# Design review: a nanobody against an aspartate/glutamate racemase family protein

The target, an aspartate/glutamate racemase family protein from Alphaproteobacteria: MNAEARALERGGADLLILATNTMHKLADQMMAGVSVPLLHIADATAAAIRQKGLKNPGLMATAFTMEQAFYTDRLAAAGLCPLVPVAADRAGTHQIIYEELCRDIVNEDSRSRFVAIARRLAERGADCLILGCTEVGMLLDQGNVPVPVFDTTLVHCHAALTAALAG

The starting nanobody (VHH): EVQLVESGGGLVQPGGSLRLSCAASDYLSSFIIVGWYRQAPGKGREFVAAIDFYDLTLYADSVKGRFTISRDNSKNTVYLQMNSLRAEDTAVYYCAADHKRNLRRLYWGQGTQVTVSS

Predicted starting complex, target first:
Amino acid sequence: MNAEARALERGGADLLILATNTMHKLADQMMAGVSVPLLHIADATAAAIRQKGLKNPGLMATAFTMEQAFYTDRLAAAGLCPLVPVAADRAGTHQIIYEELCRDIVNEDSRSRFVAIARRLAERGADCLILGCTEVGMLLDQGNVPVPVFDTTLVHCHAALTAALAG
Amino acid sequence: EVQLVESGGGLVQPGGSLRLSCAASDYLSSFIIVGWYRQAPGKGREFVAAIDFYDLTLYADSVKGRFTISRDNSKNTVYLQMNSLRAEDTAVYYCAADHKRNLRRLYWGQGTQVTVSS
């Protein structure tokens, strides 16, 4: 971060290269089994949600993320009231991620199922939707979700780029 | 697979305006950042402008105040509005982006020619 900020200051560094390098560092840390990057991602996402005055994020991600307390507890500690899909919808979301999206298979029937899950979260009071893994973003974006969307990867990268540019 | 297609280039007189478009084959939310680069004959490729999904923008000093980058999520398109064009702006303009699901690669369009001449 500090060396990257100095490079931006000295010569107008290529912003695309900086964004790519930031994401490589995150991916490498997650592959090594370090959980701290996931908590940083949750904190950045919570801050972005609060900055928009929102409070009740729905979460769509892997079953691990949706069902383990550490992620939802981190959002709650930031003052949010997270919602996860009901058990059947969590299972369906996880199955589509694992069996289709991780293999780059994009099925329009699966897109319709994801949109329905997002709508059910909104009906239960979700005022925004967290896309908690990049696979969910293959099927959902702001154009087909009825509440503001927060993609955790984009929010984290936006925060890192903003910090690097604030010299 | 991931494709970026530029359009909107052309011949324009000094002081004129053009709007370039970069249409993506995926949701704009699939890209961490989208940018414009240009390459004049005999020169290296240089950065012009970039935008992320949350409207962080950056411009090269040579285009600040004349060029504006923007996006339309419903059309999966990023725009470069170029005003007060000068002969020095003559170049092939390229759209480039990273994709959040392929962090080891920048994707590039094929380019669109902008020519500023009397």

The site is largely helical. It includes a nonpolar stretch around target Leu15, Leu16, Ala19 and Met23, a helix face running from Leu154 through His158 to Leu165, and acidic residues such as Asp104, Asp141 and Asp151. Numbering is sequential along each chain and follows no antibody scheme.

Every structure and outcome here is computed, and none rests on a binding measurement. Each candidate makes one change to the reference, the best design up to that point.

## 1. Glycine in place of Tyr54

In the binder's CDR2, Tyr54 packs against target Leu154, Val155 and His158 and hydrogen-bonds to the backbone of Asp151. The predicted effect of glycine is strongly negative, and no reliable binding pose emerges. Removing the ring probably uncovers the helix face and loosens the loop.

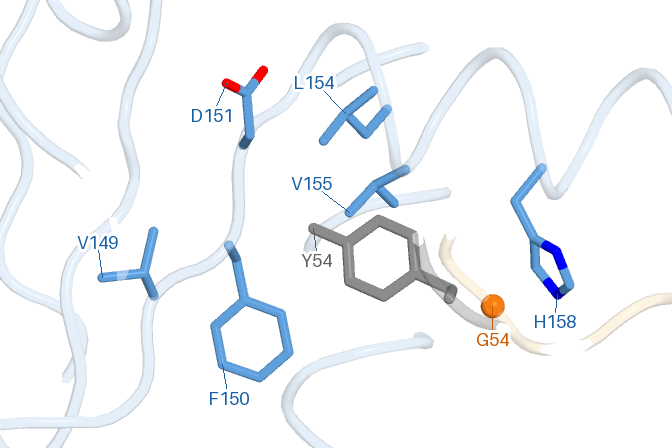
Glycine in place of Tyr54 near target Asp151, Leu154, Val155 and His158, with the old side chain gray, the new residue orange and the target blue. Here and below, any dashes link polar atoms that lie close in one sampled model; the text counts only contacts that most of the models share.

## 2. Arginine in place of Ser29

Ser29 in CDR1 only grazes target Asp141, Asp151 and Leu154. This candidate is far inferior by the score and cannot be placed with confidence. Despite the acids nearby, arginine may be too long for the space.

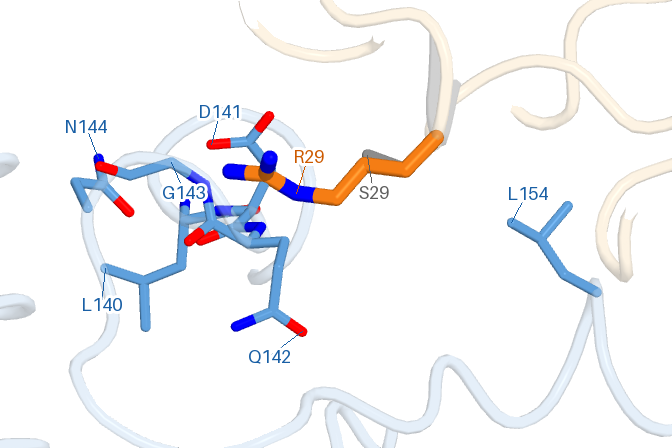
Arginine in place of Ser29, overlaid on the reference pose near target Asp141, Asn144 and Leu154.

## 3. Leucine in place of Asp98

Asp98 in CDR3 hydrogen-bonds to target Thr20. With leucine, the predicted effect is positive, and this candidate becomes the reference. Leu98 packs against target Ala19 and Thr20, while binder Ile32 gains contact with target Thr153 and binder Phe47 with target Asp14. A single hydrogen bond probably fails to repay the cost of burying a charge in these nonpolar surroundings.

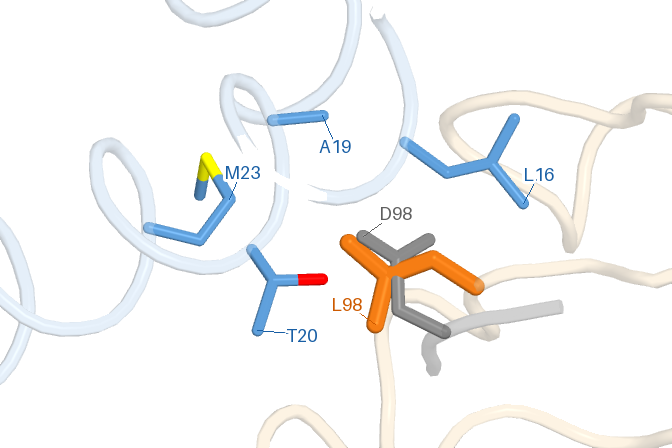
Leucine in place of Asp98, beside target Leu16, Ala19, Thr20 and Met23.

## 4. Asparagine in place of Ser30

Ser30 in CDR1 has no consistent contact with the target. The predicted effect is neutral, so serine stays. Asn30 merely brushes target Gly137, suggesting that this position lies at the margin of the interface.

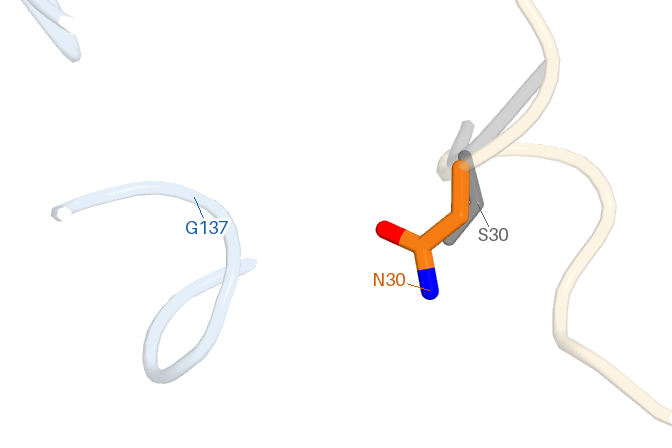
Asparagine in place of Ser30, near target Gly137.

## 5. Valine in place of Ile33

Ile33 in CDR1 rests on target Leu15 and Leu16. Valine is superior by the score and joins Leu98 in the reference. It keeps both contacts, while binder Leu58 reaches target Asp14 and binder Arg101 adds a salt bridge to target Glu135. Having one carbon fewer may let the surfaces settle closer together.

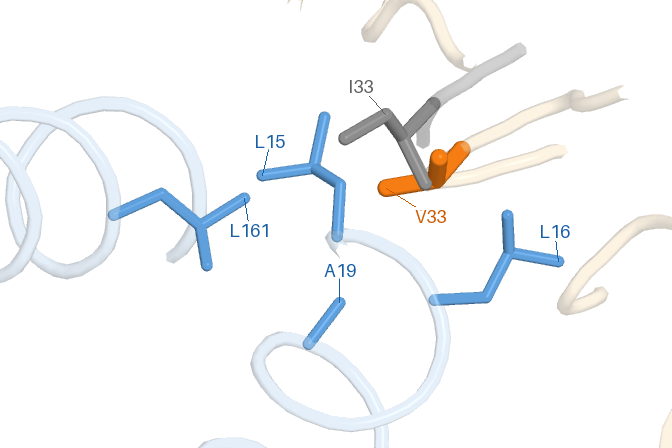
Valine in place of Ile33, with target Leu15, Leu16 and Ala19.

## 6. Proline in place of Ile32

Ile32, also in CDR1, packs against target Met23, Thr153 and Cys157. Here the predicted effect is strongly negative. The pose shifts, leaving Pro32 on target Leu154 and Cys157. Binder Val33 trades target Leu15 and Leu16 for Met23, and binder Tyr37 loses a hydrogen bond to target Asp14. Proline's constrained backbone probably reshapes the loop, and contacts gained elsewhere do not compensate.

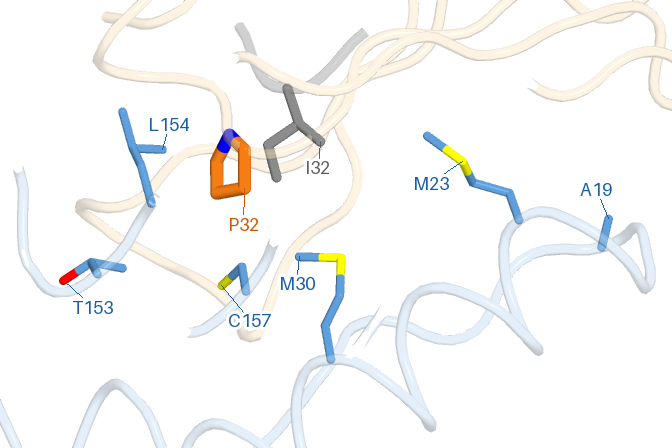
Proline in place of Ile32, among target Met23, Thr153, Leu154 and Cys157.

## 7. Histidine in place of Leu98

The binder's Leu98 covers target Ala19 and Thr20. Histidine is inferior by the score, so leucine remains. His98 keeps only Thr20, the backbone of binder Leu103 loses its hydrogen bond to target His24, and binder Leu106 leaves target Leu16. Taken with the aspartate result, this suggests that the spot prefers an aliphatic side chain to a polar one.

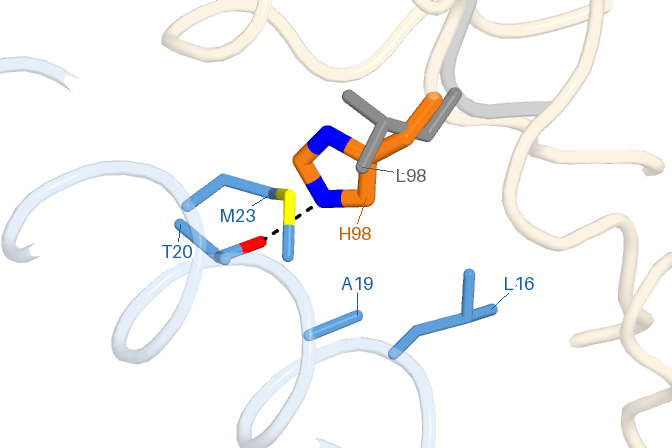
Histidine in place of Leu98, beside target Leu16, Ala19 and Thr20.

## 8. Isoleucine in place of Ala50

Ala50 in CDR2 touches target Leu15. The change has a large negative predicted effect. Ile50 reaches both Leu15 and Leu16 of the target, but its binder neighbors give way: Val33 loses target Leu15, Phe47 moves from Asp14 to Gly12, and Leu58 loses Ala13. The added bulk seems to crowd a patch that is already filled.

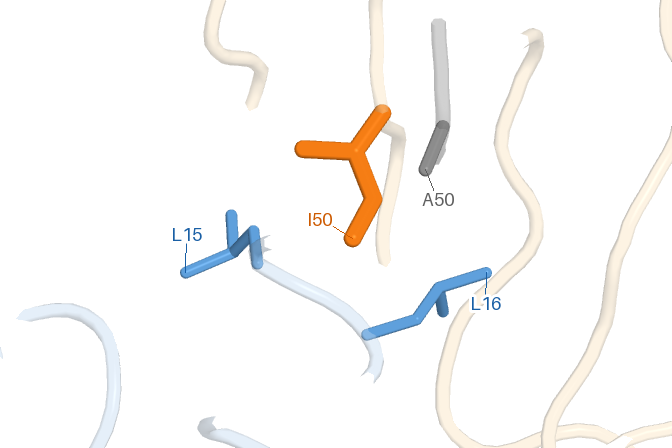
Isoleucine in place of Ala50, against target Leu15 and Leu16.

## 9. Glutamate in place of Tyr54

In the current reference, binder Tyr54 lies across target Leu154, Val155 and His158. By the score, glutamate is much inferior. Glu54 retains only His158, although binder Phe53 and Lys100 pick up target His158 and Leu154 respectively. Like glycine, glutamate probably leaves nonpolar surface uncovered, and it also brings a negative charge near target Asp151.

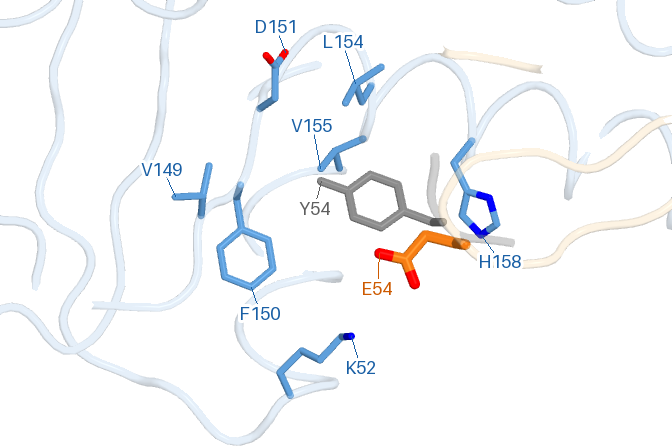
Glutamate in place of Tyr54, with target Asp151, Leu154, Val155 and His158.

## 10. Tryptophan in place of Tyr27

Tyr27 in CDR1 hydrogen-bonds to target Arg111 and packs against Asp141. The predicted effect is positive, and Trp27 enters the reference alongside Val33 and Leu98. The Arg111 bond is gone, but the indole spreads over target Leu139, Leu140 and Asp141, and binder Phe47 gains target Ala13. Broader packing apparently outweighs the lost hydrogen bond.

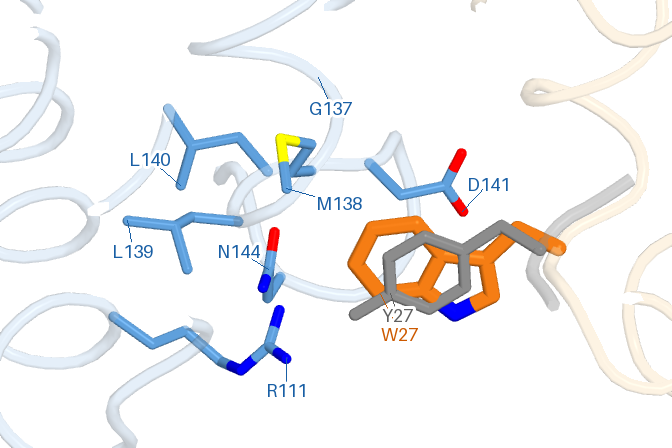
Tryptophan in place of Tyr27, near target Arg111, Leu139, Leu140 and Asp141.

## 11. Arginine in place of Leu56

Leu56 in CDR2 packs against target Leu161 and Leu165. Arginine proves far inferior by the score. It hydrogen-bonds to target Thr162 but gives up both leucines. Despite some gains elsewhere, binder Asp52 loses its hydrogen bond to target His158, and binder Tyr54 leaves target Leu154 and Val155. Losing the nonpolar contact probably unseats much of CDR2.

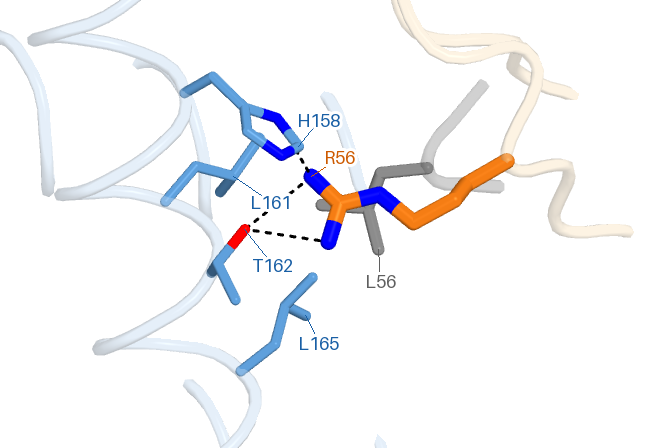
Arginine in place of Leu56, with target His158, Leu161, Thr162 and Leu165.

## 12. Tyrosine in place of Leu58

Leu58 in CDR2 sits among target Gly12, Leu15 and Leu165. The predicted effect is sharply negative, with no dependable pose for the complex. A long, rigid ring may not fit the space that leucine occupies.

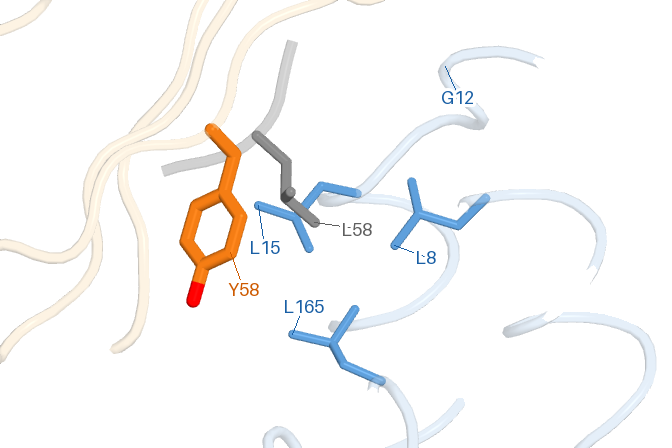
Tyrosine in place of Leu58, near target Gly12, Leu15 and Leu165.

## 13. Phenylalanine in place of Lys100

Lys100 in CDR3 packs against target Thr134 and forms a salt bridge with Asp151. Phenylalanine leaves the design far inferior by the score, and its placement is uncertain. The likely cause is a bulky, uncharged ring beside an aspartate that has lost its partner.

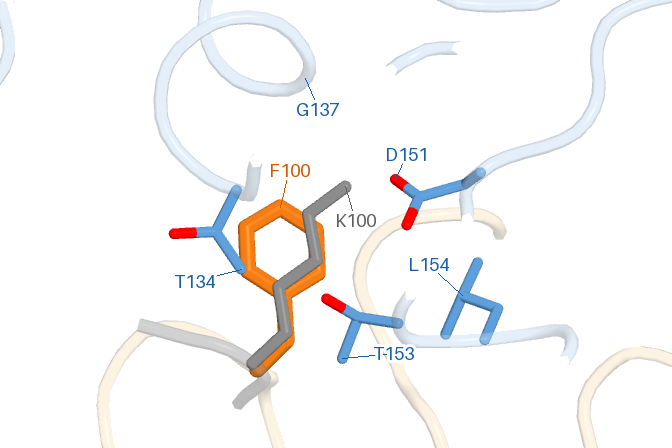
Phenylalanine in place of Lys100, beside target Thr134 and Asp151.

## 14. Serine in place of Asp52

Asp52 in CDR2 both packs against and hydrogen-bonds to target His158. For serine, the predicted effect is strongly negative. Ser52 loses the histidine and only skims target Leu15. Binder Arg104 gains target His24, while binder Phe47 loses target Ala13. Serine probably lacks the reach and charge to replace the carboxylate.

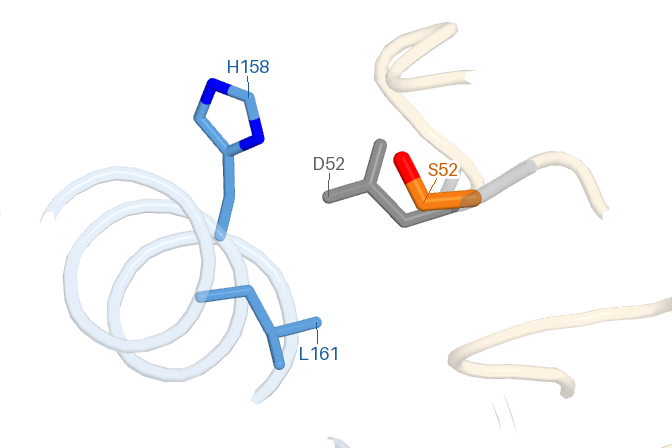
Serine in place of Asp52, near target His158 and Leu161.

## 15. Lysine in place of Arg104

The binder's Arg104, in CDR3, makes only glancing contact with target His24. Lysine is about level by the score, and arginine is kept. Lys104 touches His24 just as lightly, and binder Phe47 loses target Ala13 at no evident cost. Either basic residue seems to serve at this edge.

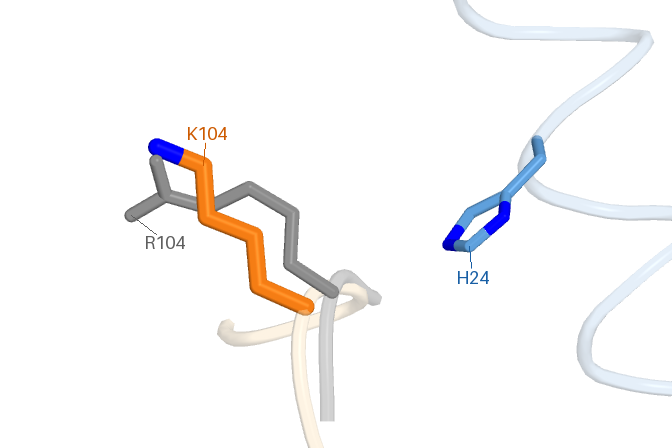
Lysine in place of Arg104, near target His24.

## 16. Isoleucine in place of Tyr54

Binder Tyr54 still covers target Leu154, Val155 and His158. Isoleucine has a strongly negative predicted effect and yields no trustworthy pose. With glycine and glutamate also faring badly, nonpolar character alone appears insufficient, and the position probably needs the reach and flat face of the ring.

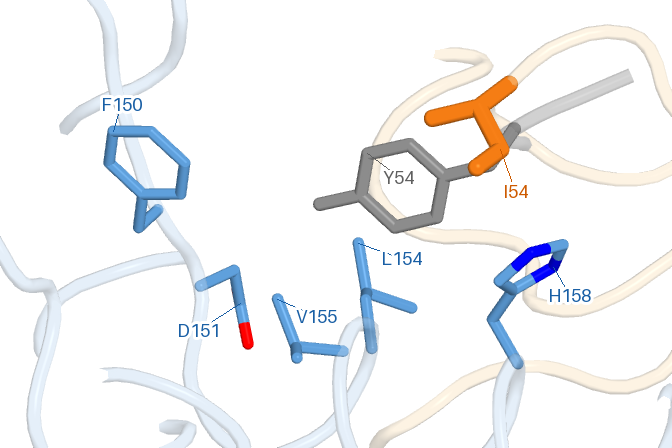
Isoleucine in place of Tyr54, with target Leu154, Val155 and His158.

## 17. Aspartate in place of Leu56

Binder Leu56 remains against target Leu161 and Leu165. This candidate is inferior by a wide margin in the score, and its binding mode is unresolved. Given the arginine result, a charge of either sign seems ill suited to these leucines.

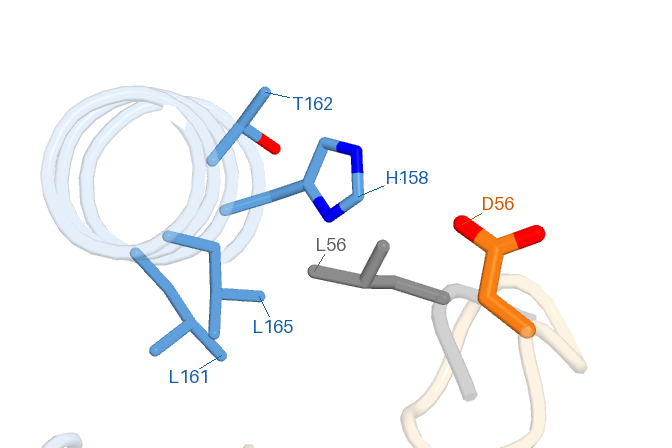
Aspartate in place of Leu56, near target Leu161 and Leu165.

## 18. Glycine in place of Leu56

This change removes the binder side chain that meets target Leu161 and Leu165. The predicted effect is heavily negative, and the model settles on no convincing pose. Glycine carries no charge, so the fault shared by all three replacements is probably the loss of leucine's packing.

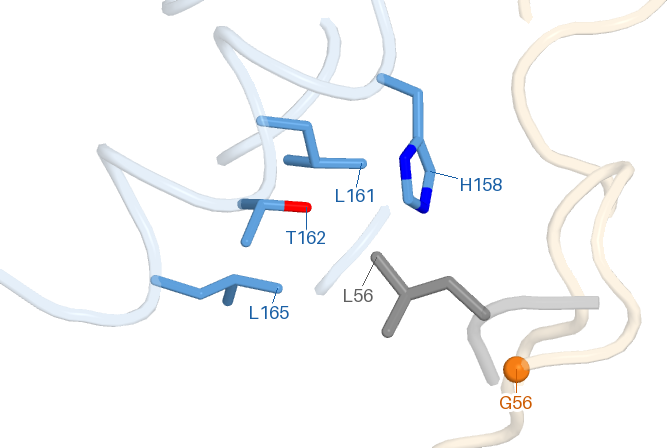
Glycine in place of Leu56, near target Leu161, Thr162 and Leu165.

## The final design and what the target wants

The best design is candidate 10, which carries Trp27, Val33 and Leu98. It is far superior to the start by the score, and its interface is predicted with confidence.

Final sequence: EVQLVESGGGLVQPGGSLRLSCAASDWLSSFIVVGWYRQAPGKGREFVAAIDFYDLTLYADSVKGRFTISRDNSKNTVYLQMNSLRAEDTAVYYCAALHKRNLRRLYWGQGTQVTVSS

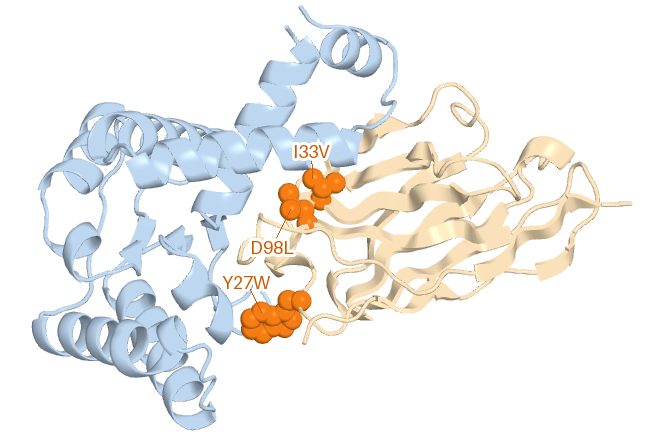
The whole final complex, with the target pale blue, the binder pale orange and the side chains that differ from the start as orange spheres.

The predictions favor a CDR2 that grips the target's helix face, with aspartate at binder position 52 for His158, tyrosine at 54 across Leu154, Val155 and His158, and leucines at 56 and 58 meeting Leu161, Leu165 and Leu15 between them. They also favor lysine at 100, paired with target Asp151. Binder Arg101 bridges to target Asp104 and Glu135 in the model, though no candidate tests it.

Around target Leu15, Leu16, Ala19 and Met23, the predictions prefer closely fitted aliphatic side chains: isoleucine at binder position 32, valine at 33, alanine at 50 and leucine at 98. A larger ring is favored at 27, where tryptophan covers target Leu139 to Asp141. Binder positions 30 and 104 tolerate the conservative changes tried.

The changes to avoid, on these predictions, are added bulk at binder positions 29, 50 and 58, proline at 32, polar side chains at 98, charge or lost packing at 54 and 56, and removal of the charged partners at 52 and 100.